Interviewer: A tryptophan stands out on a loop of our target, a PemK/MazF family toxin of a type II toxin-antitoxin system from Chloroflexota.

The target's sequence is: MSPRPWHPQRGEVVLVRFPFLEIGGWVRVKPRPAVVVSGPVIHEQTADVLIAAISSRPTSRPLPTDYQIPYDTPEARAAGLKKTSWVKASNLATVPRAAVARRLGHLTAGGLRTVDDRLRLALGLG

The starting minibinder, 93 residues long, is: SSVAERALNALKARVLEKAKEDEELRKLIDELFSYLIPAFVDDPSILKKNPEKKEKVKELAKKIGEEAKKRGLLEMYAEEDEDGGVEIFIKIN

Predicted structure:
């Protein structure tokens, strides 16, 4: 039986059930929110998605690549986030599409443009 | 089995490999993952809604962490989050 056709879109915020590696070599055993950053060519030609992790844990070492989404803002509500959260553009992963449990929401167009800038910075693309 | 279940079983296998010479530690790891896999794969709120299971997970993570640390095999601990759930952190050395 082929998987159901499902094509995530860039900027969607999803819940991911995959124990990927964190900075410092730790694995957190909990499903986590993430923003889809892969484009249609990946979604149409592979069974994967590329994501940037979302964390609700404040850090003592913030990066210029972090994008904060404060609680109770239009962005947080559109994204389906119930806590102040950070898109971690430095924490990128390829996960199987089947590991995406559900859609929580989406970033606003402006939010996605900001994330694009933070990804460019994180990847050294000028 | 699901992708999430296979991924978590792969993590379990890596943790068990570090404890390959310690049967009692392997038993504790098996028991811990018997709670973690359903919470990860099916319903993340299982532990939040079940105080007895939550306390057992915290006890297991603590015991495994203490025993594995003595031998430099791995690090493990549990944290209760603000929503009353439990998060397990694992570092394989």
């Amino acid at each position: 039986m082929s998987p159901r056709p499902w094509h995530p879109q860039r900027g969607e915020v999803v819940l991911v059930r995959f124990p990927f590696l964190e900075i410092g070599g730790w694995v957190r055993v909990k499903p986590r929110p993430a923003v889809v950053v892969s484009g249609p060519v990946i979604h149409e030609q592979t069974a994967d998605v590329l994501i940037a992790a979302i964390s609700s844990r404040p850090t003592s070492r913030p990066l210029p690549t972090d994008y904060q989404i404060p609680y109770d803002t239009p962005e947080a509500r559109a994204a389906g986030l119930k806590k102040t959260s950070w898109v971690k553009a430095s924490n990128l992963a390829t996960v199987p599409r089947a590991a995406v449990a559900r859609r929580l929401g989406h970033l606003t167009a402006g939010g996605l443009r900001t994330v694009d800038d933070r990804l460019r910075l994180a990847l050294g693309l000028g | 089995s699901s992708v999430a279940e296979r991924a978590l079983n792969a993590l379990k296998a890596r943790v068990l490999e570090k404890a390959k010479e310690d049967e009692e530690l392997r038993k504790l790891i098996d028991e811990l993952f018997s709670y973690l896999i359903p919470a990860f794969v099916d319903d993340p709120s299982i532990l939040k809604k079940n105080p007895e299971k939550k306390e057992k997970v915290k006890e297991l993570a603590k015991k495994i962490g203490e025993e594995a640390k003595k031998r430099g095999l791995l690090e493990m601990y549990a944290e209760e989050d603000e929503d009353g759930g439990v998060e397990i952190f694992i570092k394989i050395n």

How do they meet?

Designer: Every structure and outcome here is computed by a predictive model, and none is measured. That tryptophan, the target's Trp26, contacts the binder's Glu75, Tyr77, Phe89 and Lys91. The binder's second strand pairs with the backbone of target Val27 and Val29, its first two helices cover target Arg17, Phe18 and Pro19, and its acidic residues meet nearby arginines and lysines.

Interviewer: The first trial is Ala39Gly + Phe40Tyr, both in the binder's second helix. What do these residues touch?

Designer: Ala39 has no lasting contact. Phe40 lies against the target's Arg17, Phe18, Pro19, Val29, Lys30 and Pro31, with a backbone hydrogen bond to Arg17. The pair ranks lower. The pose shifts, and Tyr40 only grazes Val29. The hydroxyl may fit poorly in this largely nonpolar patch, or glycine may loosen the helix.

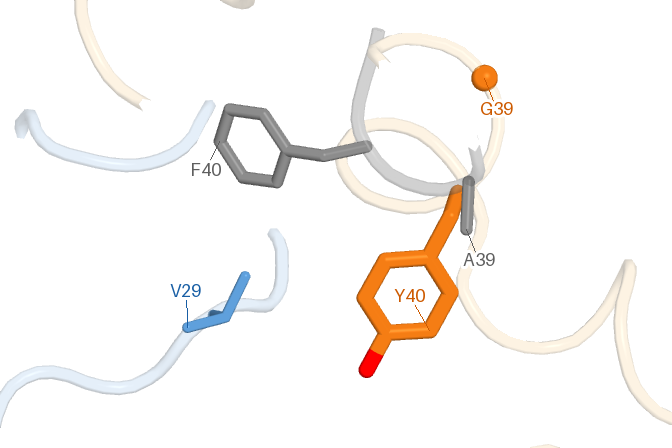
Ala39Gly + Phe40Tyr near target Val29, with the old binder laid onto the new pose, old side chains gray, new ones orange and target residues blue. The close-ups each come from a single predicted structure, whose polar contacts are dashed; the text follows the consensus of the predictions, so the two can differ.

Interviewer: What about Ile88Val, in the second strand?

Designer: Ile88 pairs with the backbone of target Val29 and also packs against that residue. The change brings a predicted gain and becomes the running best. Val88 keeps the pairing and gives up the packing, while binder Leu36 now reaches Val29. A smaller side chain that still suits a strand may let the helix settle closer.

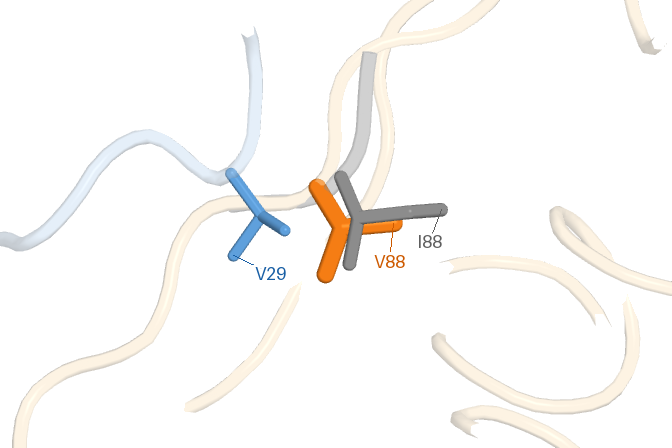
Ile88Val beside target Val29.

Interviewer: And Pro44Tyr, in the third helix?

Designer: Pro44 only brushes the target's Arg17 and Pro31. This design ranks lower than the running best. Tyr44 hydrogen-bonds to the backbone of target Val29 and rests on Lys30 and Pro31, but binder Leu36 leaves Val29 and Phe40 loses its bond to Arg17. The new contacts seem to come at the expense of existing ones.

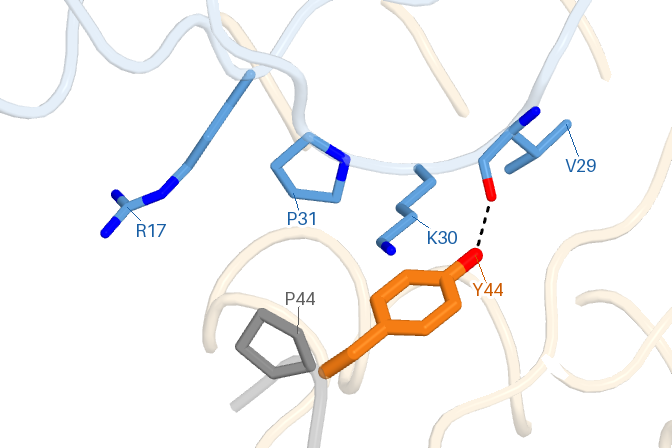
Pro44Tyr with target Arg17, Val29, Lys30 and Pro31.

Interviewer: How does Pro44Phe do, replacing the same lightly touching proline?

Designer: It is a predicted loss. Phe44 packs on target Val29, Lys30 and Pro31. As with tyrosine, binder Asp43 gains a salt bridge to target Arg17 while Phe40 loses its hydrogen bond, suggesting that either ring, introduced alone, disturbs the neighboring helix.

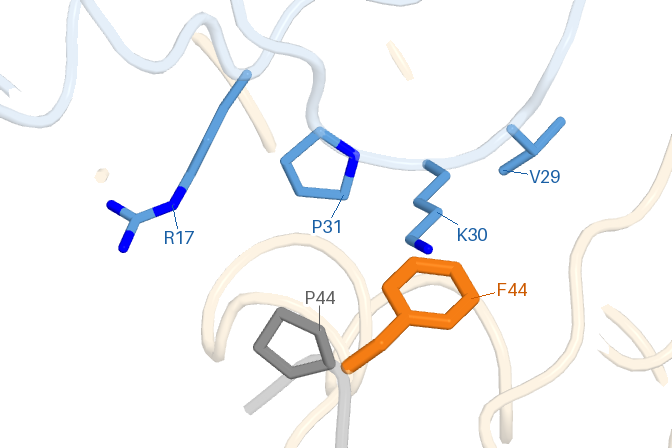
Pro44Phe with target Arg17, Val29, Lys30 and Pro31.

Interviewer: Next comes Glu80Gln + Val88Phe.

Designer: Glu80 has no regular partner on the target, and Val88 pairs with its Val29. The result ranks far lower. The backbone pairing survives, but binder Leu36 and Ile90 both lose their packing on Val29. Crowding by the ring is plausible, though the glutamine's share is unknown.

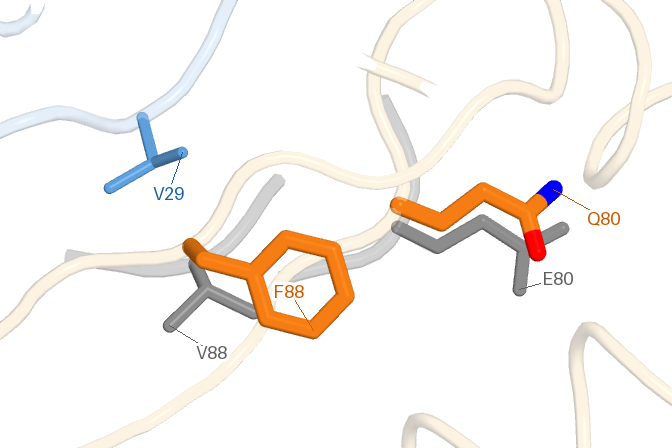
Glu80Gln + Val88Phe near target Val29.

Interviewer: What happens with Phe40Ser + Ile90Lys?

Designer: Phe40 covers the patch around target Pro19 and Val29, while Ile90 pairs with target Val27 and leans on Val29. The predicted loss is large. No reliable binding pose emerges, so there are no new contacts to describe. Making both hydrophobic residues polar probably removes too much of the interface's core.

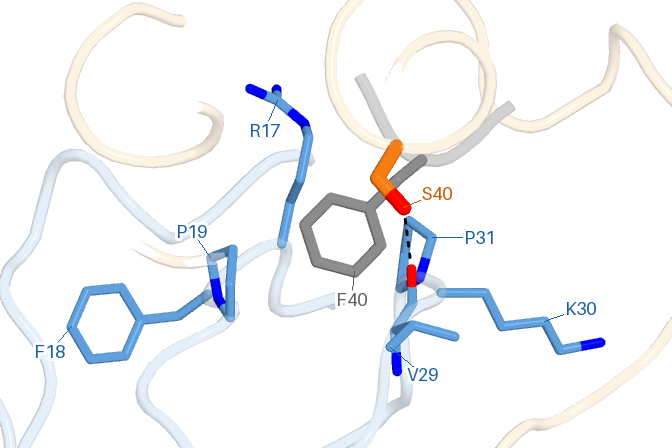
Phe40Ser with target Arg17, Phe18, Pro19, Val29, Lys30 and Pro31.

Interviewer: And Ala7Ser + Val41Ile?

Designer: Ala7, in the first helix, sits on the target's Phe18 and Pro19, and Val41, in the second, skims its Arg17. Together the changes rank lower. Ser7 keeps alanine's contacts and Ile41 adds a backbone hydrogen bond to Arg17, so the contacts leave this loss unexplained.

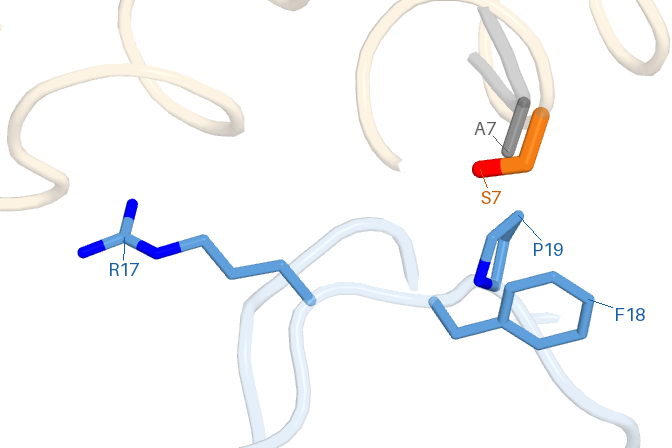
Ala7Ser with target Arg17, Phe18 and Pro19.

Interviewer: How about Ala4Leu + Phe89Asn?

Designer: Ala4 touches target Arg17, and Phe89 lies against target Trp26 and Arg28. This gives a large predicted loss. Leu4 additionally reaches target Ala99, and Asn89 keeps both neighbors and hydrogen-bonds to Arg28, but binder Leu8 and Leu36 come off target Val29. Leucine may displace the helices, or asparagine may weaken the strand.

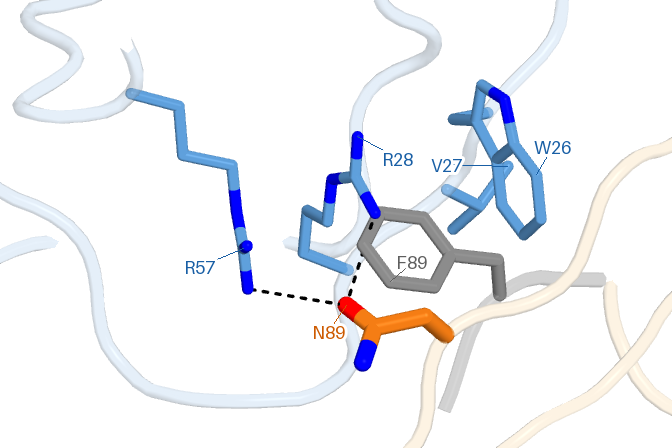
Phe89Asn with target Trp26, Val27, Arg28 and Arg57.

Interviewer: What does Leu8Gln do in the first helix?

Designer: Leu8 packs on the target's Pro19 and Val29. With glutamine, the design ranks far lower. Gln8 hardly reaches either, and binder Phe40 loses Pro19 while Leu36 loses Val29. A polar amide apparently cannot hold this hydrophobic cluster together.

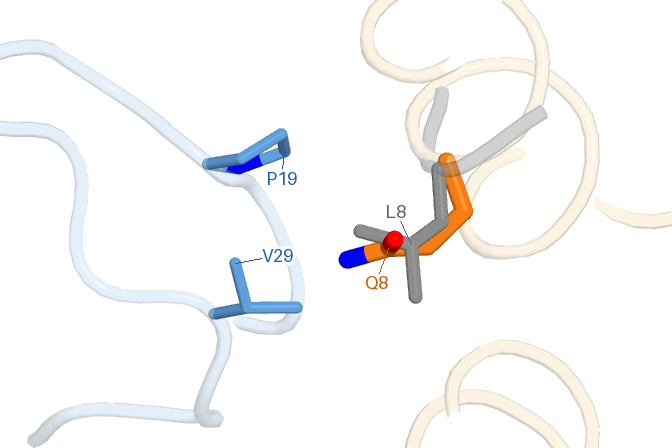
Leu8Gln with target Pro19 and Val29.

Interviewer: Now take Pro44Tyr + Lys48Ser, both in the third helix.

Designer: Pro44 is in faint contact with target Arg17 and Pro31, and Lys48 has no steady contact. The pair ranks higher and, added to Ile88Val, becomes the running best. Tyr44 makes the same contacts as before, but now binder Leu36 and Phe40 keep theirs. Binder Asp42 gains a backbone hydrogen bond to target Arg17, and Glu82 engages target Lys30 and Lys83. Since tyrosine alone loses, Ser48 matters here, perhaps by helping the helix accommodate the ring. Its effect without tyrosine is unknown.

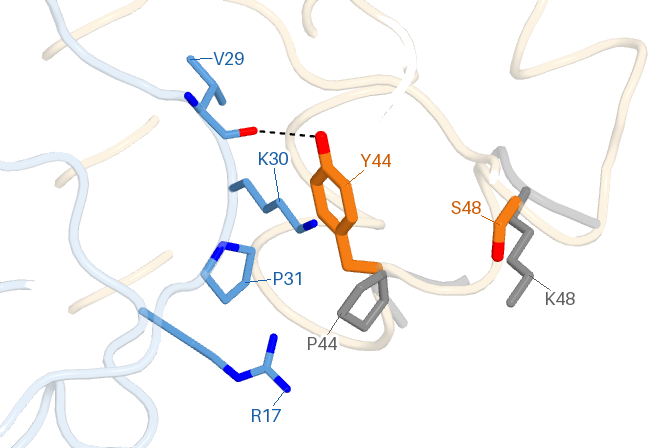
Pro44Tyr + Lys48Ser with target Arg17, Val29, Lys30 and Pro31.

Interviewer: Where does Ile90Phe land?

Designer: Ile90 bonds to the backbone of target Val27 and packs on Val29. The change is a predicted loss. Phe90 keeps both contacts and adds packing on Val27, but binder Glu82 loses its salt bridge to target Lys30. The bulkier ring may nudge the sheet out of position.

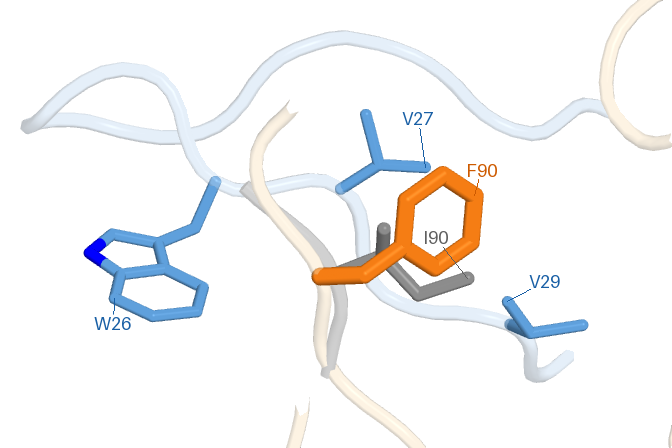
Ile90Phe with target Trp26, Val27 and Val29.

Interviewer: And Val3Gly + Phe89Met?

Designer: Val3 now nestles among the target's Phe18, Pro96, Ala98 and Ala99, while Phe89 meets its Trp26 and Arg28. The combination ranks lower. Met89 retains those partners, but Gly3 keeps just a trace of contact with Ala98, and binder Glu82 lets go of target Lys30 and Lys83. Losing valine's packing is a likely cause, though methionine may contribute.

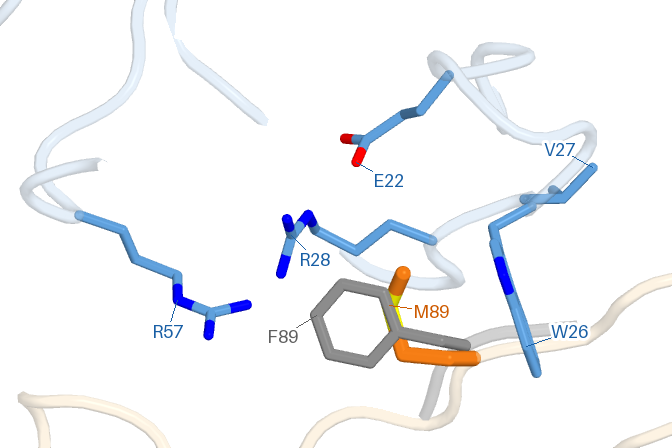
Phe89Met with target Glu22, Trp26, Val27, Arg28 and Arg57.

Interviewer: What of Glu75Leu + Phe89Val?

Designer: Both old residues touch target Trp26, and Phe89 also touches Arg28. The ranking is about level, so the running best stays. Leu75 and Val89 keep those contacts, and binder Glu79 gains a salt bridge to Arg28 as Glu87 stops packing on it. An aromatic at 89 seems dispensable, at least alongside Leu75.

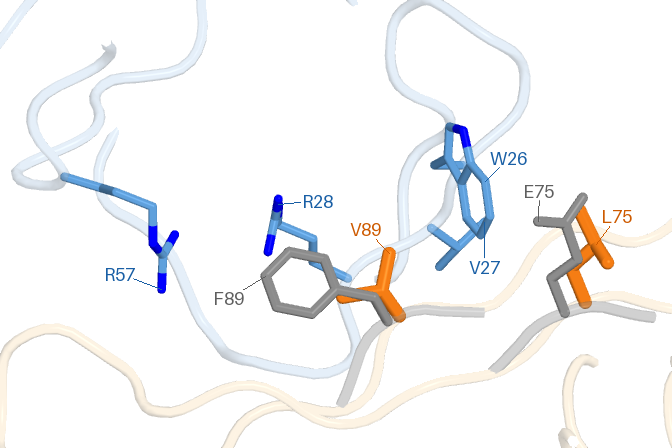
Glu75Leu + Phe89Val with target Trp26, Val27, Arg28 and Arg57.

Interviewer: How does Asp83Met fare, in the loop between the strands?

Designer: The binder's Asp83 forms salt bridges with the target's Lys30 and Lys83. Replacing it gives a predicted loss. Met83 packs on target Leu15, Pro31, Pro33 and Leu104 instead, and the first helix loses contacts with target Pro19, Pro96 and Ala98. The negative charge probably helps keep the binder in position.

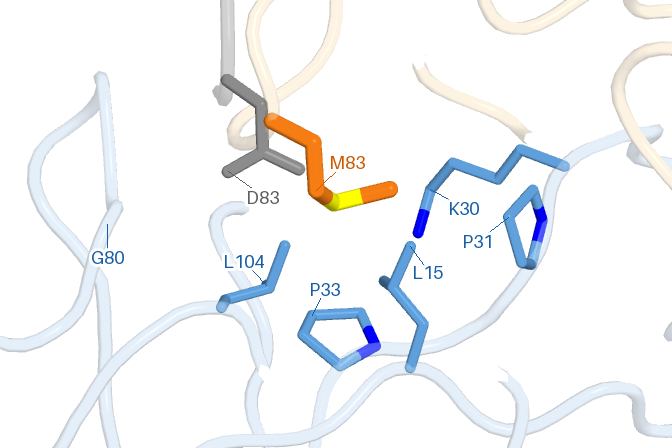
Asp83Met with target Leu15, Lys30, Pro31, Pro33 and Leu104, the old binder laid onto the new pose.

Interviewer: Then there is Val41Glu + Tyr44Glu.

Designer: Val41 grazes target Arg17, and Tyr44 bonds to target Val29 while covering Lys30 and Pro31. This ranks far lower. Glu41 forms no salt bridge with Arg17, Glu44 keeps only Pro31, and binder Glu82 loses target Lys30 and Ser56. Nearby positive charge evidently does not guarantee an acid a partner, though neither change is isolated.

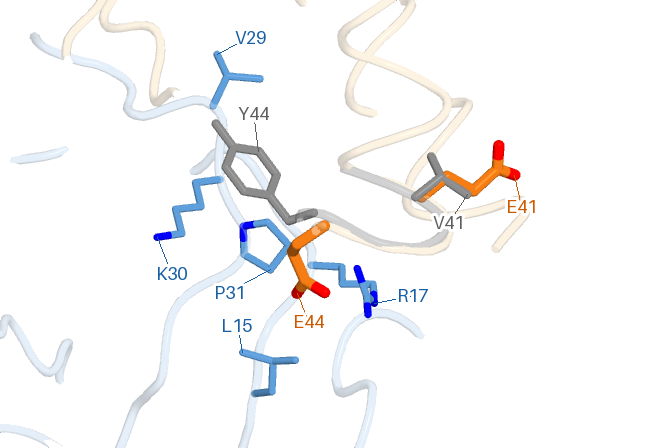
Val41Glu + Tyr44Glu with target Leu15, Arg17, Val29, Lys30 and Pro31.

Interviewer: What about Val41Leu by itself?

Designer: Valine's only contact is that light one with target Arg17. The predicted loss is large. Leu41 touches just as lightly, yet binder Phe40 and Asp42 lose their backbone bonds to Arg17, and Leu8 leaves target Val29. Position 41 may matter mainly for how it seats the helix.

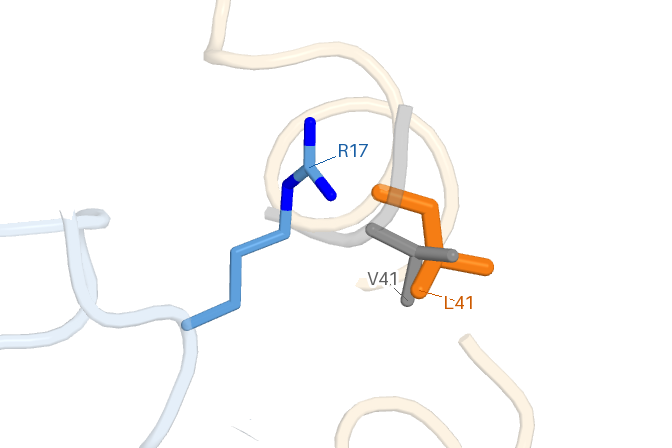
Val41Leu beside target Arg17.

Interviewer: And Val41Trp, at that same spot by target Arg17?

Designer: It ranks far lower. Trp41 packs on Arg17 and makes a backbone hydrogen bond to it, but binder Leu8 and Leu36 lose target Val29, and Tyr44 loses its bond there. Every replacement tried at 41 is larger than valine and appears in a losing design, which suggests limited room.

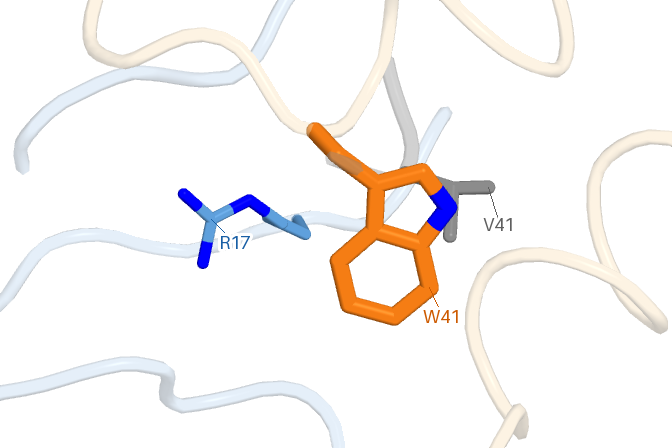
Val41Trp beside target Arg17.

Interviewer: What does Leu8Phe give?

Designer: Leu8 rests on target Pro19 and Val29, and swapping it brings a large predicted loss. Phe8 touches both, but binder Phe40 loses Pro19 and its bond to target Arg17. Since glutamine also ranks far lower, this position seems to need leucine's shape as well as its hydrophobicity.

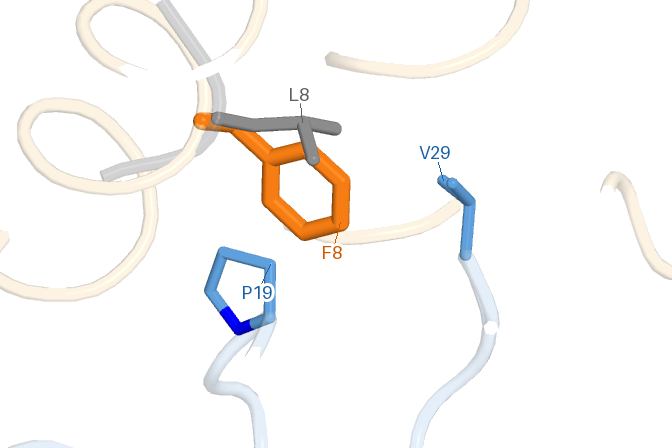
Leu8Phe with target Pro19 and Val29.

Interviewer: Which design is the best overall?

Designer: The one carrying Pro44Tyr + Lys48Ser + Ile88Val. It ranks far higher than the start, with a confidently predicted interface, though whether it really binds is unknown.

Its sequence is: SSVAERALNALKARVLEKAKEDEELRKLIDELFSYLIPAFVDDYSILSKNPEKKEKVKELAKKIGEEAKKRGLLEMYAEEDEDGGVEVFIKIN

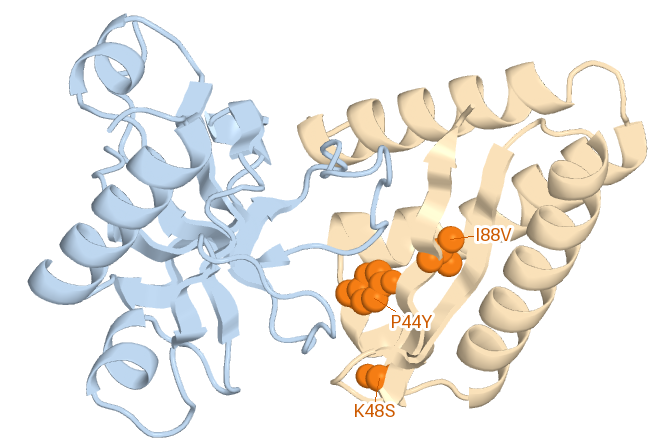
The final complex, with the target pale blue, the binder pale orange and side chains that differ from the start as orange spheres.

Interviewer: So what does this target want from a binder?

Designer: The predictions favor a closely fitted hydrophobic cluster around the target's Phe18, Pro19 and Val29, supplied by the binder's Leu8, Leu36 and Phe40, with Val3 and Ala7 alongside. They favor a strand paired with target Val27 and Val29, carrying a small valine at 88 and isoleucine at 90. Binder position 41 does best as valine, and tyrosine at 44 helps when Ser48 accompanies it. Acidic residues at binder positions 79, 81, 82, 83 and 87 complement the target's Arg28, Lys30, Arg57 and Lys83, while positions 75 and 89, against target Trp26, appear more tolerant.

The predictions argue against polar side chains in the cluster, extra bulk at 8, 41, 88 or 90, and giving up the charge at 83. Above all, they disfavor new contacts that cost the existing hold on target Arg17 and Val29.